# Mutating a nanobody against a late embryogenesis abundant protein

The target was a late embryogenesis abundant protein from Verrucomicrobiaceae, or possibly one domain of it. The site lay on its helices, where charged and polar side chains mingled with hydrophobic ones.

Target sequence: MKTKPFATLIGISALALAFTSCDSKQEQAREEAVESKADAMEAKADMIRDQADKTADAAEDKADKLRDMGGKAAEQAADRTDQTADEIRKAGEKKADQIEDQADKLRDQEDEMDDGE

Starting nanobody: EVQLVESGGGVVQPGRSLRLSCAASGFTFIFYTMHWVRQAPGKGLEWIGNIGIGGSTNYNPSLKSLVTISRDDSTNTLYLQMNSLRAEDTAIYYCARLPPDKYSDSRDPDFLDSWGKGTLVTVSS

Numbering runs sequentially along each chain, with no antibody scheme. All structures and outcomes came from computation, and none was measured.

At the start, the binder's CDR1 placed Thr28 by target Gln51, Ile30 on Ala91 and Lys95, and Phe31 on Gln51, Ala52, Ile88 and Gly92. In CDR2, Ile53 rested on target Glu87 and Ile88. In CDR3, Pro100 met target Thr55, Asp101 paired with Lys62, and Tyr103 lay against Ala77 and Thr81.

## Trial 1: G52R

G52R in CDR2 scored above the starting design and became the running best. Glycine had made no lasting contact, whereas arginine formed a salt bridge with target Glu87 and a hydrogen bond to Thr84. Its reach and positive charge probably both mattered.

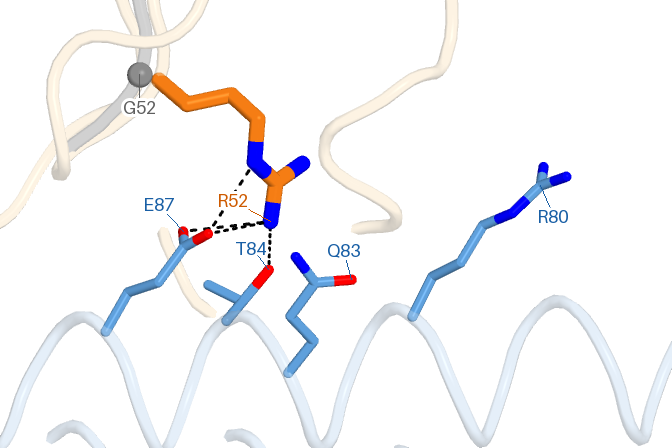
G52R, with the old residue in gray, the new in orange, and target Arg80, Gln83, Thr84 and Glu87 in blue. Dashes in these pictures mark polar contacts in a single prediction; the text counts only contacts that most of the models share.

## Trial 2: G54N

G54N in CDR2 was computed to be favorable and was kept. Where glycine had only grazed target Glu87, asparagine packed against it and added a hydrogen bond. That apparently outweighed the loss of the bond between binder Arg52 and target Thr84.

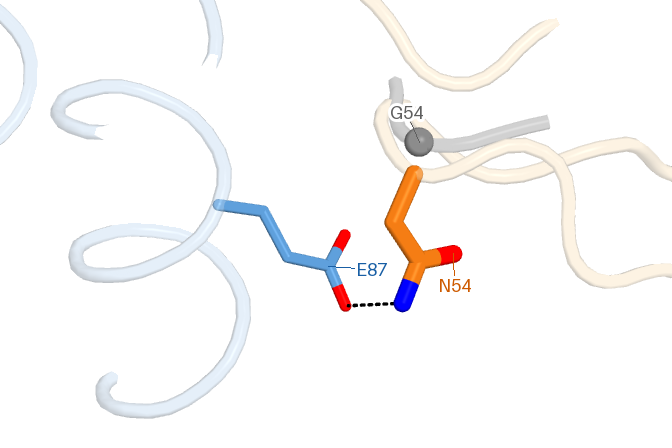
G54N beside target Glu87.

## Trial 3: K102E

K102E in CDR3 ranked level with the running best and was not kept. Lysine had brushed target Thr81, while glutamate formed a salt bridge with Lys62. Binder Asp101 also settled against target Ala59, but Asn54 lost its hydrogen bond to target Glu87, so the changes may have cancelled.

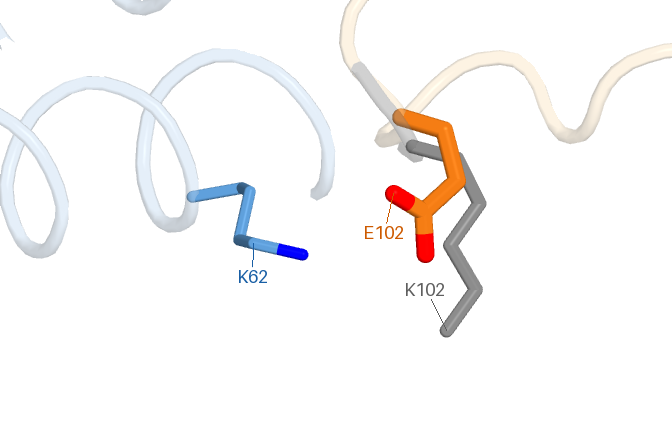
K102E with target Lys62.

## Trial 4: R52G, I53R, P100N and D101N

Combining R52G and I53R in CDR2 with P100N and D101N in CDR3 had a strongly negative predicted effect. No reliable pose emerged. The mutations removed the salt bridge to target Glu87 and replaced two residues that had packed on target Ile88, but the blame could not be apportioned.

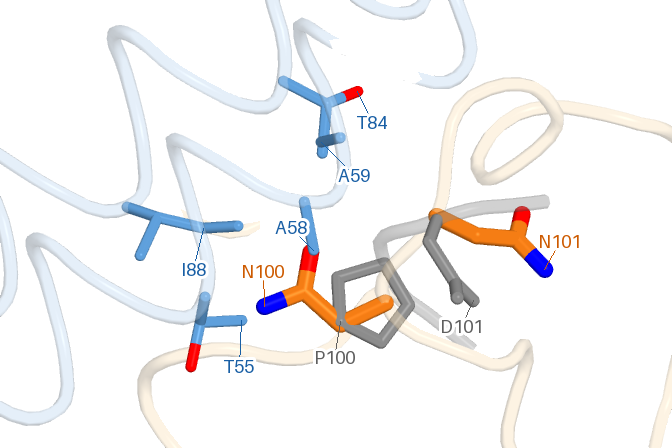
P100N and D101N laid onto the earlier pose, near target Thr55, Ala58, Ala59 and Ile88.

## Trial 5: I53T

I53T in CDR2 scored far below the running best. Isoleucine had packed on target Glu87 and Ile88, which the smaller, more polar threonine scarcely reached. Binder Thr28 also lost its bond to target Gln51, and Phe31 its contact with Gly92, suggesting that hydrophobic bulk here helped seat CDR1 too.

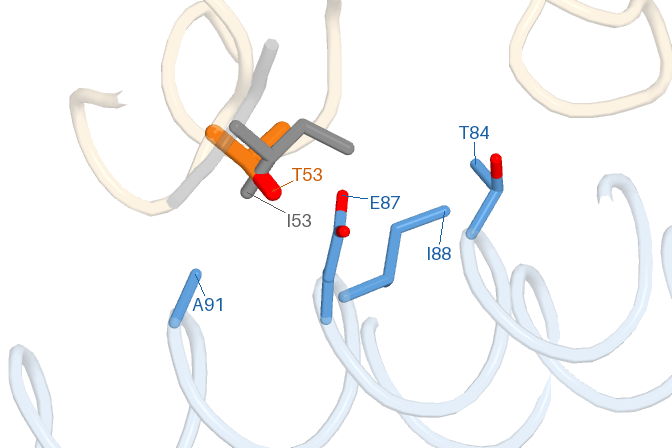
I53T among target Thr84, Glu87, Ile88 and Ala91.

## Trial 6: R52W

R52W was expected to hurt considerably. Tryptophan lay against target Gln83 and removed a positive charge from near target Arg80, but it gave up the salt bridge to Glu87, and binder Asn54 lost its bond to that glutamate too. Pairing with Glu87 seemed worth much more than relief from repulsion.

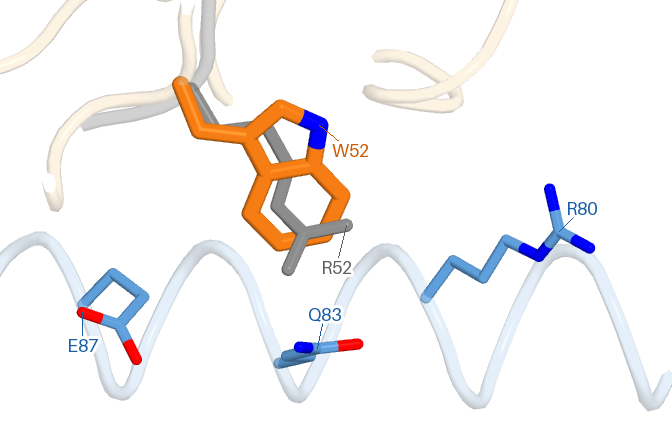
R52W with target Arg80, Gln83 and Glu87.

## Trial 7: L112F

The predicted effect of L112F in CDR3 was neutral, and leucine stayed. Neither side chain made steady contact with the target, so the aromatic ring had no evident partner there.

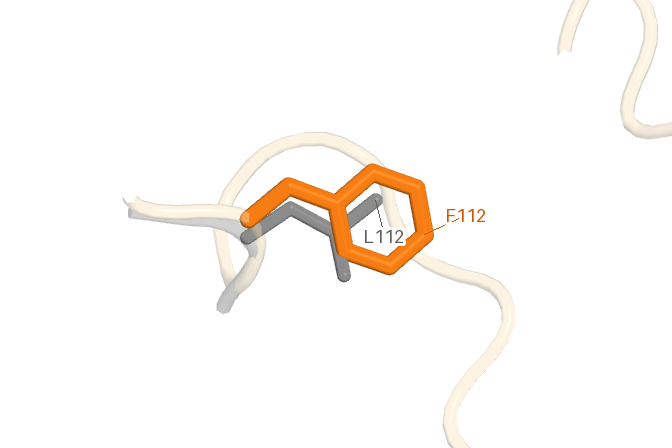
L112F, with no target residue close enough to draw.

## Trial 8: N54V

N54V ranked lower than the running best. Valine still packed on target Glu87 but could not supply asparagine's hydrogen bond. The short, branched side chain reached nothing new in exchange, which probably explained the decline.

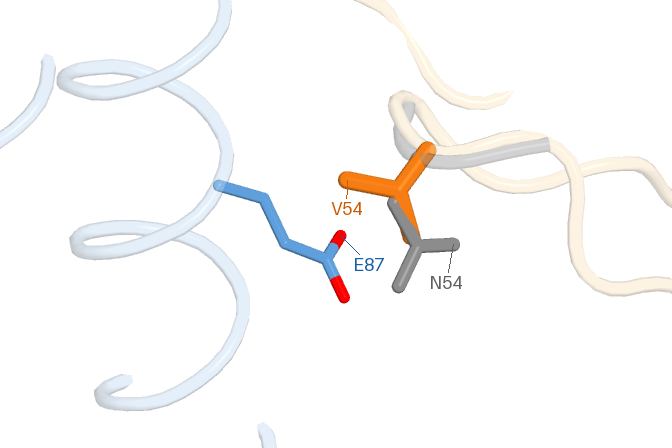
N54V next to target Glu87.

## Trial 9: N54L, L98A, K102E and R107E

N54L in CDR2, with L98A, K102E and R107E in CDR3, scored above the running best, and all four were carried forward. Leu54 traded asparagine's hydrogen bond for broader packing across target Glu87, Lys90 and Ala91. Glu102, replacing a lysine that had hardly touched the target, paired with Lys62, packed on Ala77 and made backbone hydrogen bonds with Arg80 and Thr81.

Binder Arg52 regained its bond to target Thr84, and Asp101 its salt bridge to Lys62, while Thr28 lost its bond to Gln51. Binder positions 98 and 107 had no steady contact before or after. No single mutation could be credited, and K102E alone had been neutral.

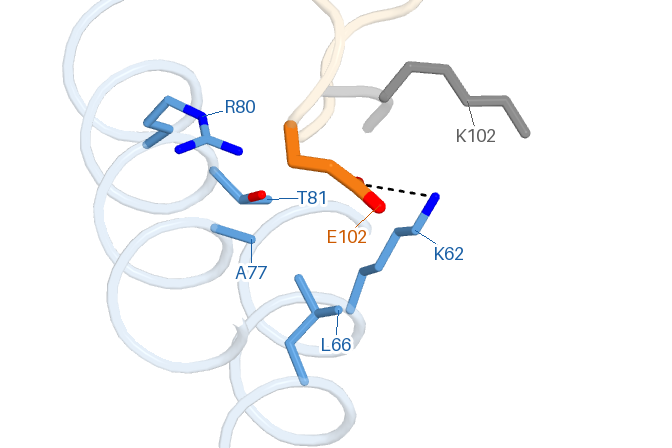
K102E, with the old binder laid onto the new pose, near target Lys62, Leu66, Ala77, Arg80 and Thr81.

## Trial 10: T28Y, R52N, L54V and S104D

T28Y, R52N, L54V and S104D, spanning all three loops, together ranked far lower than the running best. The variant could not be placed with confidence. Binder Thr28 and Ser104 had been marginal contacts, so losing the charge of Arg52 and the reach of Leu54 was the likelier cause.

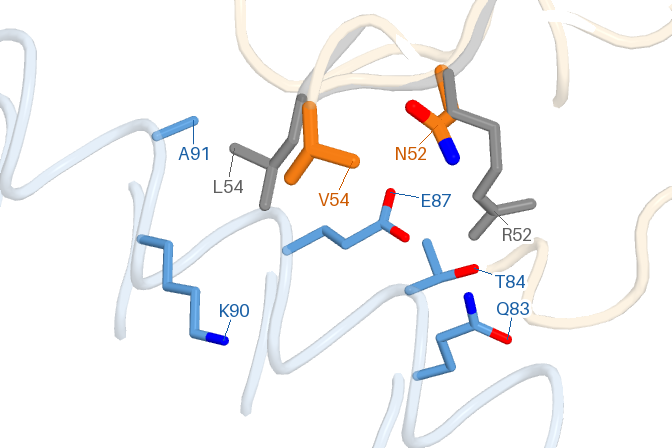
L54V and R52N laid onto the earlier pose, near target Thr84, Glu87, Lys90 and Ala91.

## Trial 11: R52L

R52L was computed to be highly unfavorable. Leucine could offer neither the salt bridge to target Glu87 nor the hydrogen bond to Thr84. This mutation alone left no credible pose, pointing to arginine as an anchor.

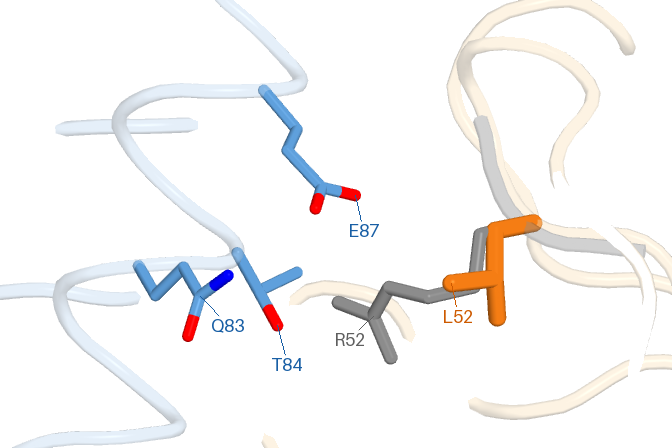
R52L with target Gln83, Thr84 and Glu87.

## Trial 12: T28I, F31N, R52I and L54V

T28I and F31N in CDR1, with R52I and L54V in CDR2, scored far below the running best. Again the pose was uncertain. Losing binder Arg52 might have sufficed, though the aromatic packing of Phe31 was removed as well and Leu54 was shortened.

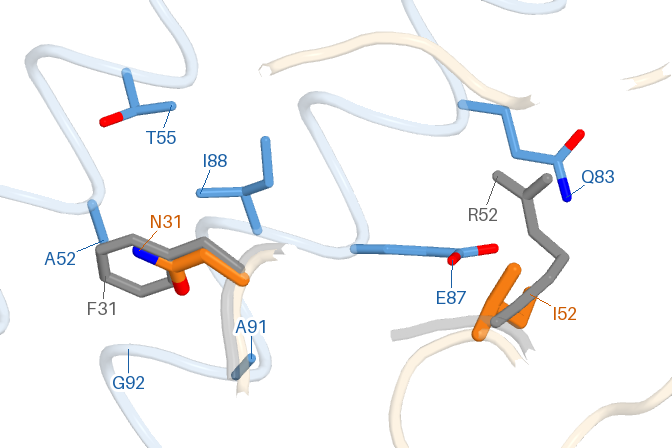
F31N and R52I laid onto the earlier pose, near target Ala52, Glu87, Ile88 and Gly92.

## Trial 13: D101N

D101N in CDR3 was expected to make little difference and was not adopted. Asparagine still lay against target Lys62, but the salt bridges to that lysine from binder positions 101 and 102 both disappeared. Those charge pairs apparently contributed little.

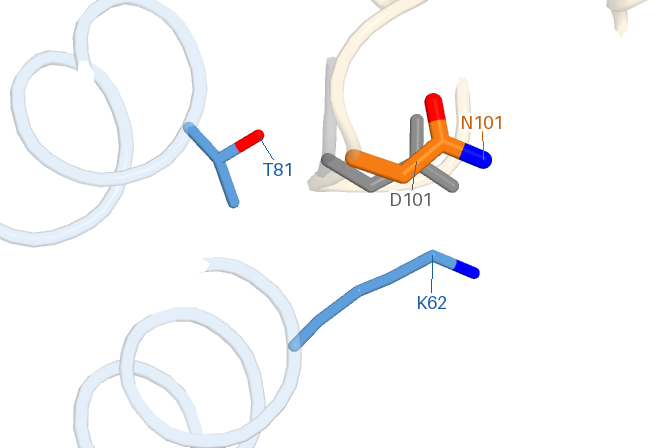
D101N with target Lys62 and Thr81.

## Trial 14: A98G, E102I, P109I and L112F

The predicted effect of A98G, E102I, P109I and L112F, all in CDR3, was strongly negative. Ile102 kept the contact with target Ala77 but lost the Lys62 salt bridge and the backbone bonds with Arg80 and Thr81, although binder Thr28 recovered its bond to target Gln51. The other three positions made no steady contact, yet adding a glycine and removing a proline could have altered the loop, so the cause remained unresolved.

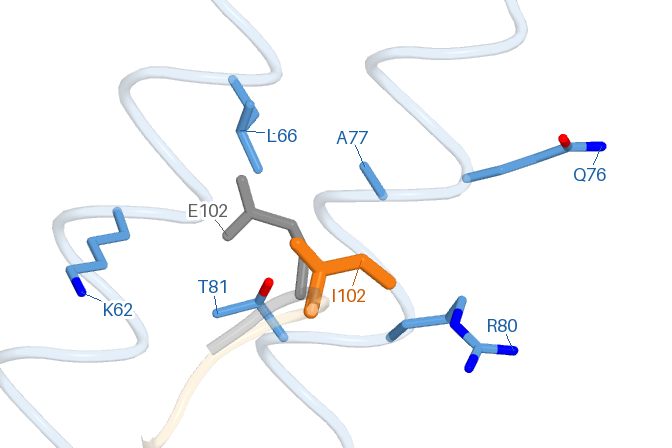
E102I among target Lys62, Ala77, Arg80 and Thr81.

## Trial 15: F31Y

F31Y in CDR1 ranked far lower than the running best. Tyrosine kept the packing on target Gln51, Ala52 and Ile88 and added hydrogen bonds to the backbone of Ile48 and Ala52, but lost Gly92. The contacts did not explain so large a drop; perhaps the hydroxyl was costly to accommodate in a snug, largely nonpolar spot.

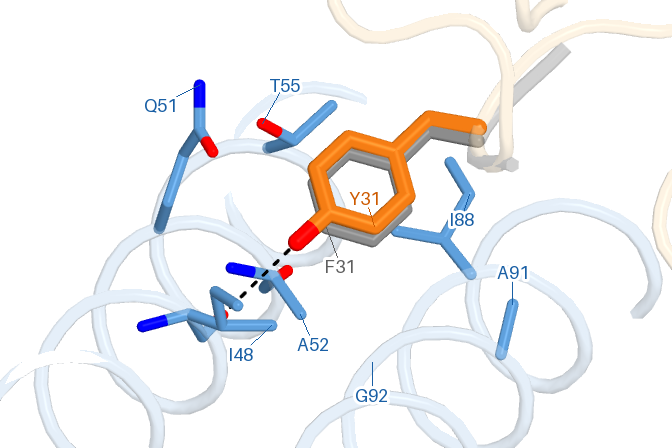
F31Y among target Ile48, Gln51, Ala52, Ile88 and Gly92.

## Trial 16: T28E

T28E in CDR1 scored about the same as the running best, which stood. Threonine and glutamate both merely skimmed target Gln51, as might be expected at a tolerant edge of the interface.

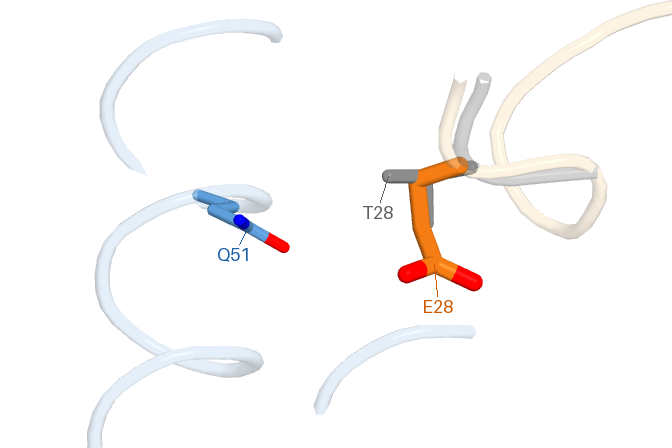
T28E beside target Gln51.

## Trial 17: F31M

F31M was expected to hurt badly. Methionine held target Gln51 and Ala52 but lost Ile88 and Gly92, and binder Glu102 lost its backbone bond with target Arg80. A flexible hydrophobic chain apparently could not span the patch as the flat ring had.

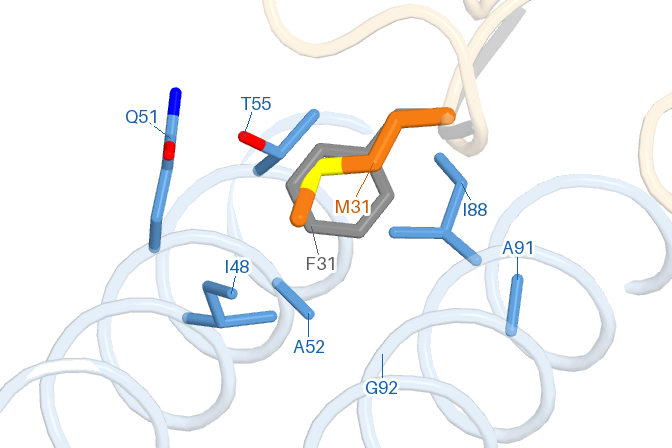
F31M with target Gln51, Ala52, Ile88 and Gly92.

## Trial 18: L54Y

L54Y was computed to be very unfavorable. Tyrosine preserved the packing on target Glu87, Lys90 and Ala91 and hydrogen-bonded to the backbone of the latter two. However, binder Arg52 lost its bond to target Thr84, and Glu102 its bond with Arg80, suggesting that the bulky ring shifted the binder.

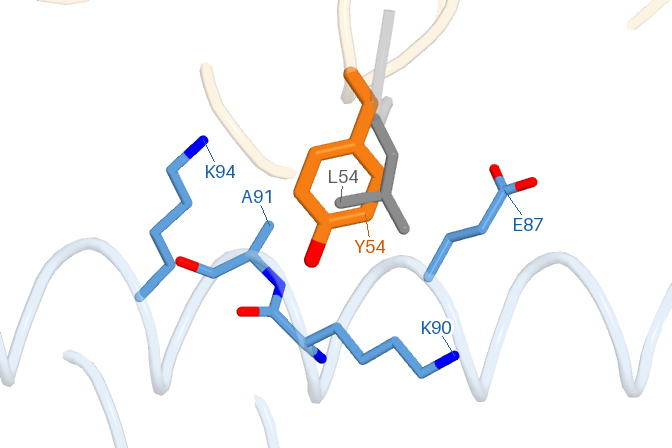
L54Y near target Glu87, Lys90, Ala91 and Lys94.

## The final design and what the target wants

The best design came from trial 9. It carried G52R, G54L, L98A, K102E and R107E and ranked far higher than the start, with a predicted interface of moderate confidence.

Final sequence: EVQLVESGGGVVQPGRSLRLSCAASGFTFIFYTMHWVRQAPGKGLEWIGNIRILGSTNYNPSLKSLVTISRDDSTNTLYLQMNSLRAEDTAIYYCARAPPDEYSDSEDPDFLDSWGKGTLVTVSS

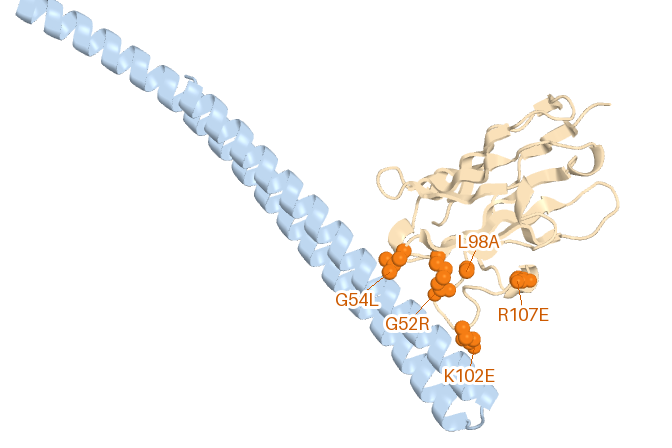
The final complex, with the target in pale blue, the binder in pale orange and side chains that differ from the start as orange spheres.

The predictions favored a closely fitted hydrophobic group: binder Phe31 across target Gln51, Ala52, Ile88 and Gly92, with Ile53 on target Glu87 and Ile88. Binder Ile30 packed alongside but was never varied. Next to this group they favored arginine at binder position 52, paired with target Glu87. At position 54, asparagine helped, and leucine, reaching target Lys90 and Ala91, belonged to the best combination. That combination also placed Glu102 against target Ala77, Arg80 and Thr81, although the salt bridges to target Lys62 seemed dispensable.

The predictions disfavored hydrophobic replacements for binder Arg52, threonine at 53, valine or tyrosine at 54, and tyrosine or methionine at 31. Extra hydrogen bonds from a larger side chain did not compensate when established contacts were lost.